# A nanobody against the chaperone NapD

The target is NapD from Rhodobacterales, a chaperone of periplasmic nitrate reductase. The site lies mostly on its β-strands, which offer a mixture of hydrophobic, polar and charged side chains.

Target sequence: MNNELHISSLLVRSNPARMAAVLDTIKSMPNAEISQTDPSGKIIVLFEADSDRAIGDALAKIQLLDGVASAALVFHQTCDAQELALQEGTPQ

Starting nanobody: EVQLVESGGGLVQPGGSLTLSCAASGSINDDWGLAWYRQAPGKKRELVAGIIEEDFTLYMDSVKGRFTISRDNAKNSVYLQMNSLRAEDTAVYYCAASDIASGLGYPYWGQGTLVTVSS

Computed backbone of the complex, before any changes:
């Protein structure tokens, strides 16, 4: 059984005048977290998924949002989901 | 097409500092994402820090405040300044570069440089 967690960083380039609406929509998406923004309309989204397909689906949805000029995968890694759960439950 | 060469790893005491460097031999620019990953024995590779353009950075939580990523476009290089090193930072560190314009393409990887934090 493949119990991998995919953690991706997405770069979203938005129209600055529409960025607030874009942010609100992304915040409503499951497994998405806003990591960083700037006034030019750039947004870094951290997205967790159990597959490459889910990452692609999220990118496609974001690319279609009104006010979004582009969305692209920037960084991607896989982790053992069991290993991550152990780290979260054991403060050092 | 793009080759990445890491350097700067070594043996250091807990609390010490190291600077890792990564030189790229191909064309990279602001349209690329640059990152440092690490892989400890028996663990999967994990993202440590990333930089998009000159000032758009991200870090894993355990290194925030201790590590700083930077890039020098004129030298085609990316750096990782590591301060307040801990034993858990022991790993092989890899430089990675991703062409954002290609969409879901896989990043290019360096061969790695070993960082050992031990007393």
């Amino acid at each position: 059984m493949n119990n991998e967690l995919h953690i991706s960083s997405l770069l979203v380039r938005s129209n600055p005048a529409r960025m607030a609406a874009v942010l609100d929509t992304i915040k409503s998406m499951p497994n998405a977290e806003i990591s960083q923004t700037d006034p030019s309309g750039k947004i870094i989204v951290l997205f967790e998924a159990d597959s490459d397909r889910a990452i692609g689906d999220a990118l496609a949805k974001i690319q279609l949002l009104d006010g979004v000029a582009s969305a692209a995968l920037v960084f991607h890694q896989t982790c053992d989901a069991q290993e991550l759960a152990l780290q979260e439950g054991t403060p050092q | 097409e793009v080759q990445l060469v890491e350097s700067g790893g070594g043996l250091v005491q807990p609390g010490g500092s190291l600077t890792l460097s990564c030189a790229a031999s191909g064309s990279i620019n602001d349209d690329w994402g640059l990152a440092w990953y690490r892989q400890a024995p028996g663990k999967k590779r994990e993202l440590v820090a990333g930089i998009i353009e000159e000032d758009f950075t991200l870090y894993m939580d355990s290194v925030k405040g201790r590590f700083t990523i930077s890039r020098d476009n004129a030298k085609n290089s990316v750096y990782l300044q590591m301060n307040s090193l801990r034993a858990e930072d022991t790993a092989v560190y890899y430089c990675a570069a991703s062409d954002i314009a290609s969409g879901l393409g896989y990043p290019y990887w360096g061969q790695g440089t070993l960082v050992t934090v031990s007393s």

Residues are numbered sequentially along each chain, not by an antibody scheme. All structures and binding outcomes here are computed, and none has been measured. Each mutant is made from, and compared with, the best design so far, called the incumbent.

## CDR1 and CDR2 on the strand face

Suppose we introduce Ala35→Phe into the binder's CDR1. What happens to binding?

Prediction: it probably weakens. Ala35 rests against target Phe75, and the mutant cannot be placed reliably. A second ring may simply have no room there.

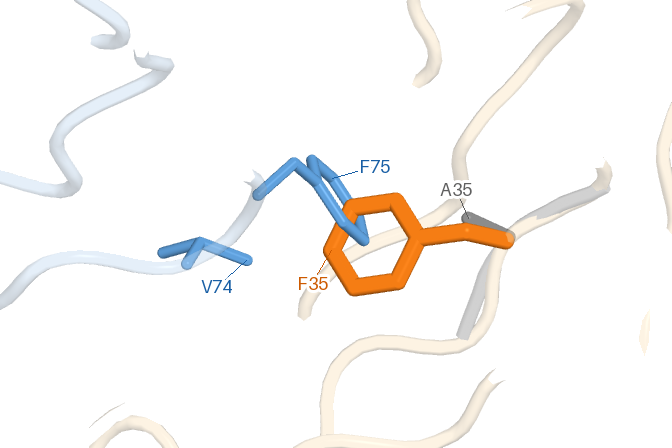
Ala35→Phe laid onto the incumbent's pose, with the old side chain gray, the new one orange, and target Val74 and Phe75 blue. In every panel, a dashed line is a polar contact in that particular model; the description keeps to bonds found in a majority of the models.

Does Thr57→Ala, in CDR2, sacrifice predicted binding strength?

Prediction: no, strength is about the same, and the incumbent stays. A backbone hydrogen bond to target Gln36 fades to a glancing contact, while binder Ile52 trades target Ile44 for Leu11. The threonine appears dispensable.

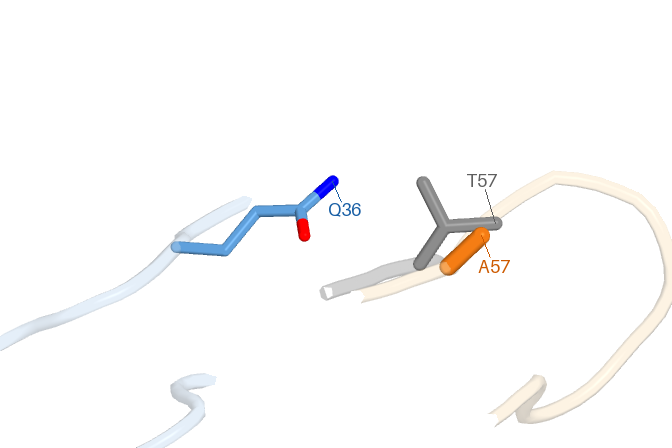
Thr57→Ala beside target Gln36.

How does Ile52→Tyr/Phe56→Trp, in CDR2, affect recognition of the target?

Prediction: recognition looks essentially unchanged, and neither edit is kept. Ile52 lies against target Ile44, Val74 and Phe75, while binder Phe56 covers target Gln36, Thr37 and Lys42 through Ile44. Larger rings might preserve that packing, but the mutant's pose is too uncertain to tell.

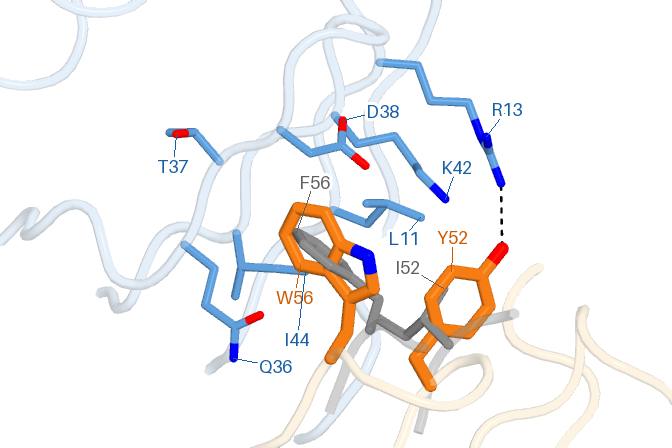
Ile52→Tyr/Phe56→Trp among target residues including Leu11, Gln36, Lys42 and Ile44.

How does Phe56→Asn/Gly103→Val compare with the incumbent in modelled affinity?

Prediction: it falls short. No dependable pose emerges. Asparagine plausibly cannot replace the broad ring lying across target Gln36, Lys42 and Ile44. Binder Gly103, in CDR3, has no steady contact to lose, but valine there could still share the blame.

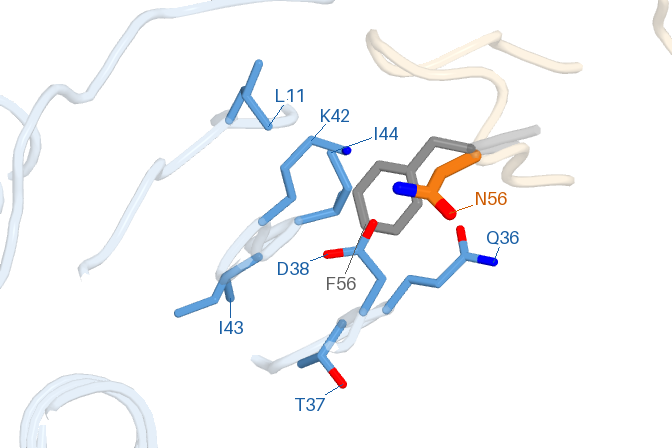
Phe56→Asn laid onto the incumbent's pose, near target Gln36, Thr37, Lys42 and Ile44.

Suppose CDR1 receives Asp30→Ser. What becomes of binding?

Prediction: probably little changes, so the incumbent stands. Neither side chain holds a contact with NapD, which may be why the charge matters little. Elsewhere, binder Phe56 picks up target Asp38.

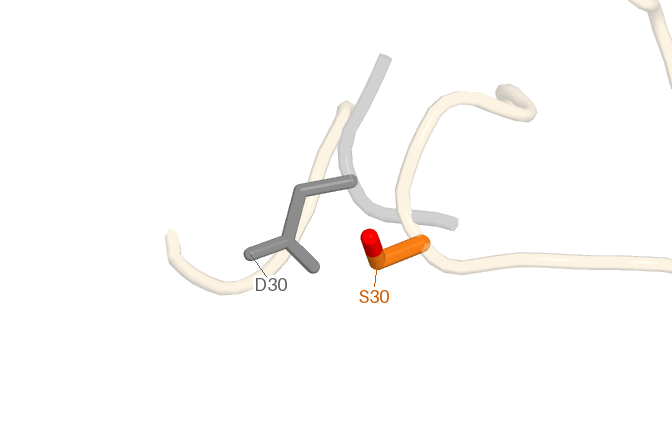
Asp30→Ser, with no target residue near enough to draw.

Does Ala35→Tyr cost the binder any expected strength?

Prediction: yes, strength is lost. Alanine's fit against target Phe75 gives way to an unresolved pose. Tyrosine fares like phenylalanine, suggesting that their shared bulk is the trouble.

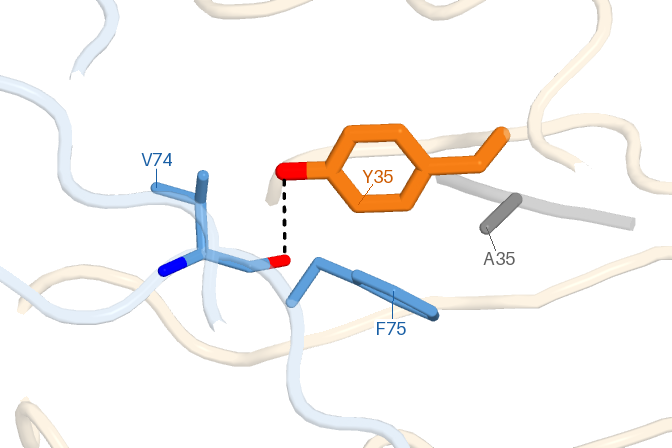
Ala35→Tyr beside target Val74 and Phe75.

## The loops around the target's Leu73–His76 strand

What does Leu104→Ser, in CDR3, do to recognition?

Prediction: recognition improves, and this mutant becomes the incumbent. Neither residue touches the target consistently, so the contacts do not explain the gain.

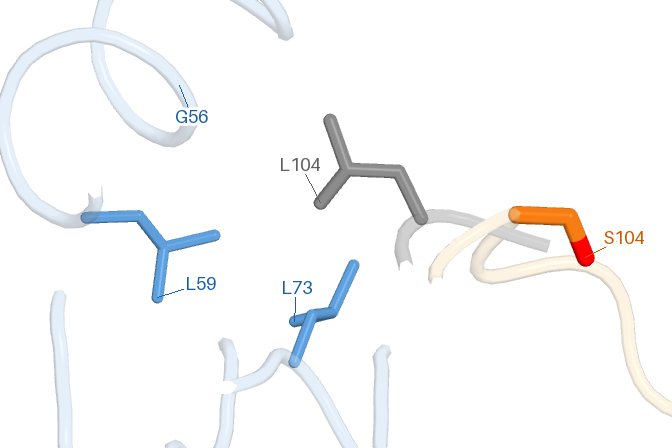
Leu104→Ser with target Gly56, Leu59 and Leu73.

Where does Ile52→Arg stand against this incumbent in predicted affinity?

Prediction: it falls far short. Ile52 sits on target Val74 and Phe75, whereas the arginine mutant finds no convincing pose. A likely reason is the cost of pulling a charged group out of water and onto a hydrophobic patch.

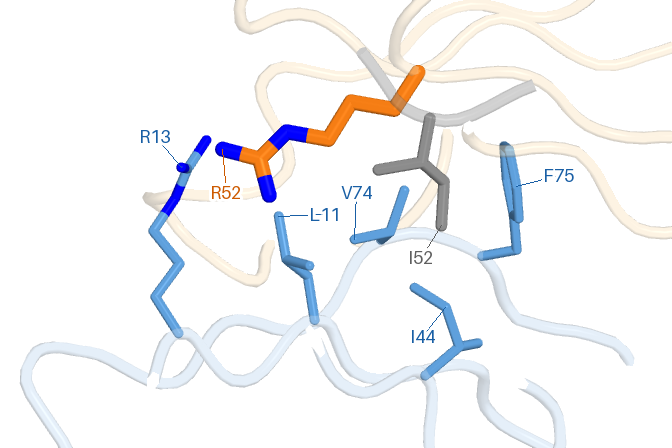
Ile52→Arg laid onto the incumbent's pose, among target Leu11, Arg13, Ile44, Val74 and Phe75.

Suppose we put Pro107→Leu into CDR3. How does binding respond?

Prediction: it likely improves, and Leu107 joins Ser104 in the incumbent. Proline makes no lasting contact, but leucine reaches target His76, and binder Ser98 now presses against target Val74. Both the longer nonpolar side chain and a backbone freed from proline's ring may help the loop settle.

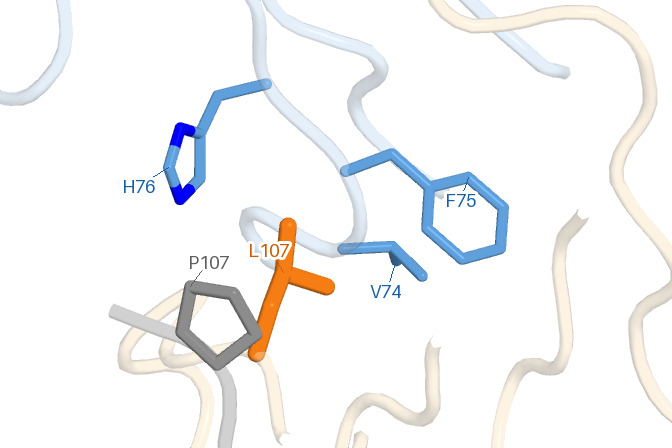
Pro107→Leu beside target Val74, Phe75 and His76.

Does Ser104→Arg/Leu107→Pro give up computed binding strength?

Prediction: yes, a great deal. Arginine only grazes target Leu73, as serine does. With proline back, the contact with target His76 disappears, as does binder Ser98's packing against target Val74. That reversal probably explains part of the loss, and arginine's share cannot be separated.

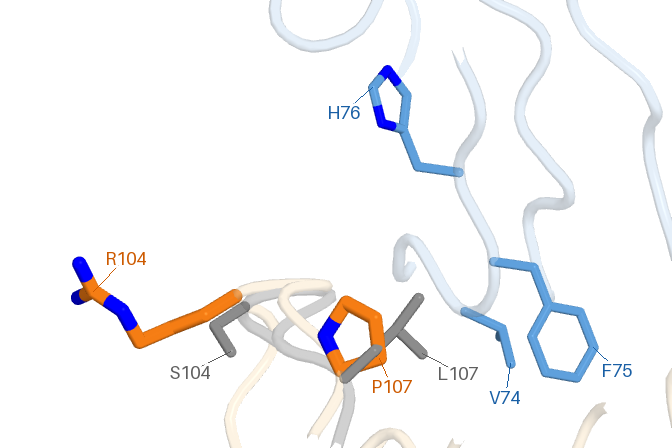
Ser104→Arg/Leu107→Pro with target Val74, Phe75 and His76.

How well is the target recognised after Ser104→Asn/Leu107→Trp?

Prediction: recognition suffers badly. Asparagine loses the faint touch on target Leu73, and tryptophan lies on target Val74 and Phe75 instead of His76. Binder Ser98 loses both its hydrogen bond and its packing with target Val74, binder Glu53 stops packing against target Lys42, and binder Asp55 nears the like-charged target Asp38. The large ring may displace its neighbours, though neither edit is tested alone.

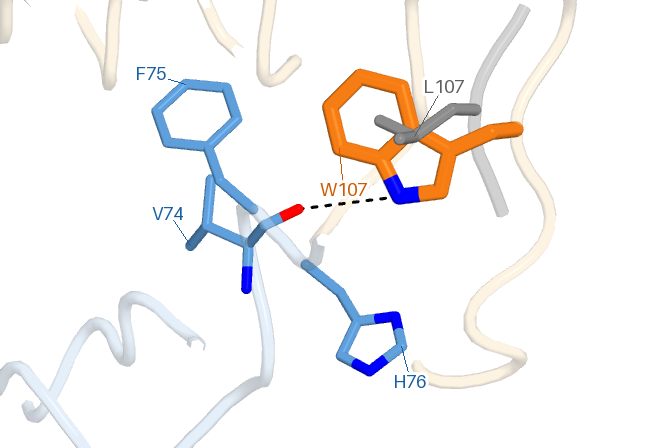
Leu107→Trp beside target Val74, Phe75 and His76.

How does Leu107→Ala alone measure up in expected affinity?

Prediction: it trails the incumbent. Alanine does not reach target His76. Binder Leu47 also slips off target Phe75, although binder Asp55 gains a backbone hydrogen bond to target Gln36. Since alanine, too, frees the backbone, leucine's side chain itself seems to matter.

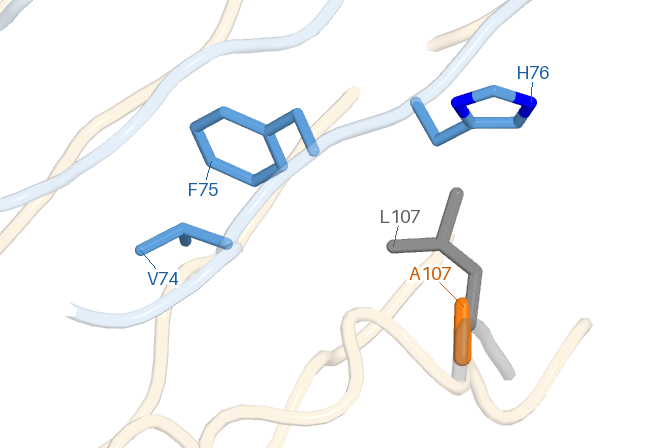
Leu107→Ala beside target Val74, Phe75 and His76.

## The CDR3 glycines and the neighbouring CDRs

Suppose we make Leu34→Trp/Gly105→Tyr, in CDR1 and CDR3. What happens to binding?

Prediction: it probably weakens sharply. Binder position 34 only brushes target Phe75 either way. Gly105, however, makes backbone hydrogen bonds with target Leu73 and His76, which tyrosine exchanges for packing against Leu73, Val74 and His76. Binder Ser98 and Leu107 lose their packing on that strand. Glycine may allow a closer backbone approach, though the tryptophan could also contribute to the loss.

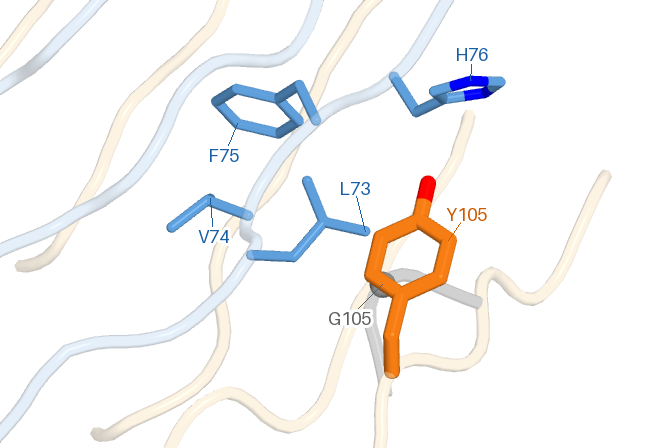
Gly105→Tyr along target Leu73, Val74, Phe75 and His76.

Does Ala35→Tyr sacrifice modelled strength with Ser104 and Leu107 now in the binder?

Prediction: yes, heavily. Alanine still meets target Phe75, and the tyrosine mutant again has no trustworthy pose. The altered CDR3 apparently makes no room for a ring here.

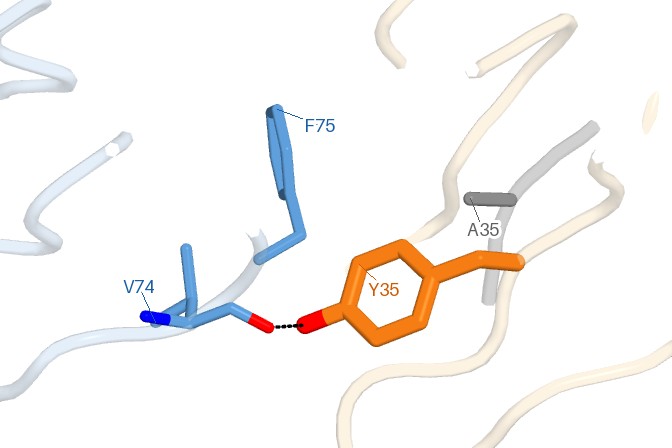
Ala35→Tyr with target Val74 and Phe75.

What effect does Gly103→Asn have on recognition?

Prediction: recognition looks much the same, so glycine stays. Glycine skims target Ala72 and Leu73, while asparagine settles against Ala72. An added contact need not bring a net gain.

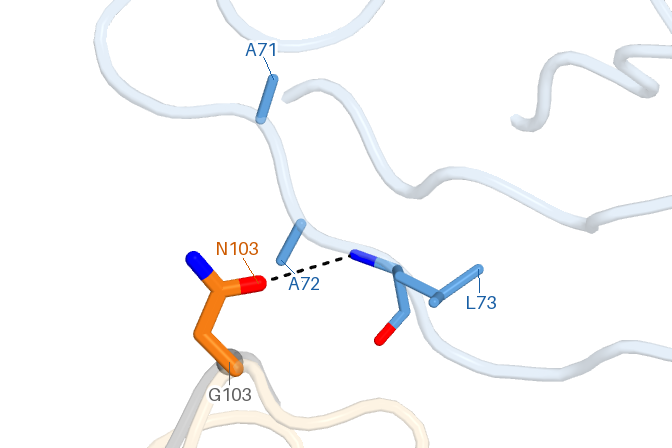
Gly103→Asn near target Ala71, Ala72 and Leu73.

How does Leu58→Asp/Gly105→Leu, in CDR2 and CDR3, compare in computed affinity?

Prediction: it falls below the incumbent. Binder position 58 leaves target Phe75 to hydrogen-bond with target Ser35 and lean on Gln36. The new leucine touches target Leu73 but lacks glycine's backbone bonds. Binder Ser98 and Ile100 also lose packing against target Val74 and Leu11, respectively. Either edit could be responsible.

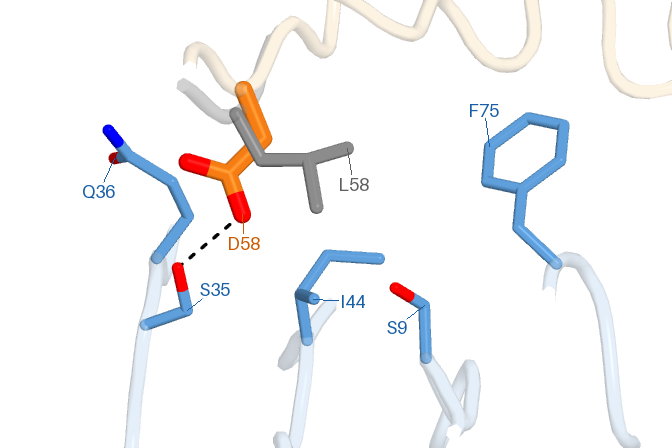
Leu58→Asp among target Ser9, Ser35, Gln36, Ile44 and Phe75.

Suppose we introduce Trp32→Tyr/Thr57→Arg, in CDR1 and CDR2. What does binding do?

Prediction: it likely improves, and both edits enter the incumbent. Neither ring at position 32 keeps a target contact, and arginine retains threonine's backbone hydrogen bond to target Gln36. The new contacts lie elsewhere: binder Glu53 meets target Leu11, and binder Gly103 pairs its backbone with that of target Leu73. The effect may be indirect, and neither edit can take sole credit.

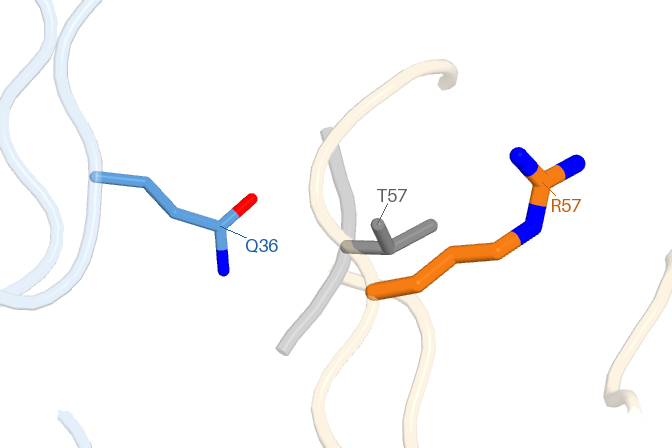
Thr57→Arg beside target Gln36.

## The whole interface

The best design carries Trp32→Tyr/Thr57→Arg/Leu104→Ser/Pro107→Leu. It is predicted to bind far better than the starting nanobody, and its interface is modelled with confidence.

Final sequence: EVQLVESGGGLVQPGGSLTLSCAASGSINDDYGLAWYRQAPGKKRELVAGIIEEDFRLYMDSVKGRFTISRDNAKNSVYLQMNSLRAEDTAVYYCAASDIASGSGYLYWGQGTLVTVSS

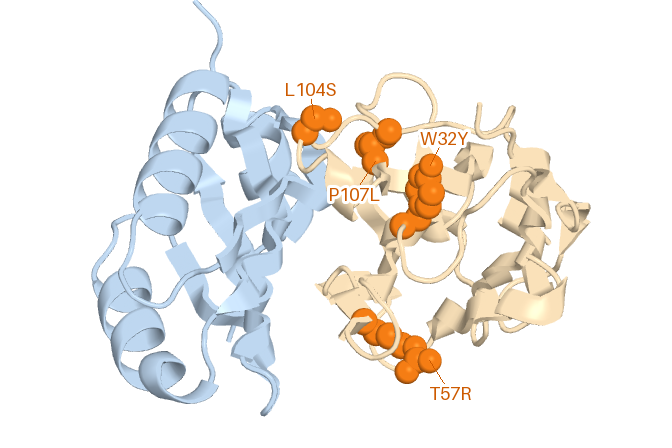
The final complex, with the target pale blue, the binder pale orange, and side chains that differ from the start as orange spheres.

What, then, does NapD want from a binder? The predictions favor a close nonpolar fit around target Val74 and Phe75. The binder supplies a small alanine at 35 and hydrophobic side chains at 52, 58 and 100, with an aromatic ring at 56 covering the neighbouring strands. Around these, modelled salt bridges join binder Glu53 to target Arg13 and Lys42, and binder framework Lys43 and Lys44 to target Glu83 and Glu4, though no mutant tests them directly.

Along the target's Leu73–His76 strand, the predictions favor a CDR3 that hydrogen-bonds through Ser98 and the backbones of Gly103 and Gly105, with serine at 104 and a medium-sized leucine at 107 to reach target His76. Binder positions 30, 57 and 103 appear to allow some variation.

In the binder, the predictions argue against rings at 35, arginine at 52, and alanine or proline at 107. Less certainly, because the edits come in pairs, they also discourage asparagine at 56, aspartate at 58, tryptophan at 107 and bulky side chains at 105.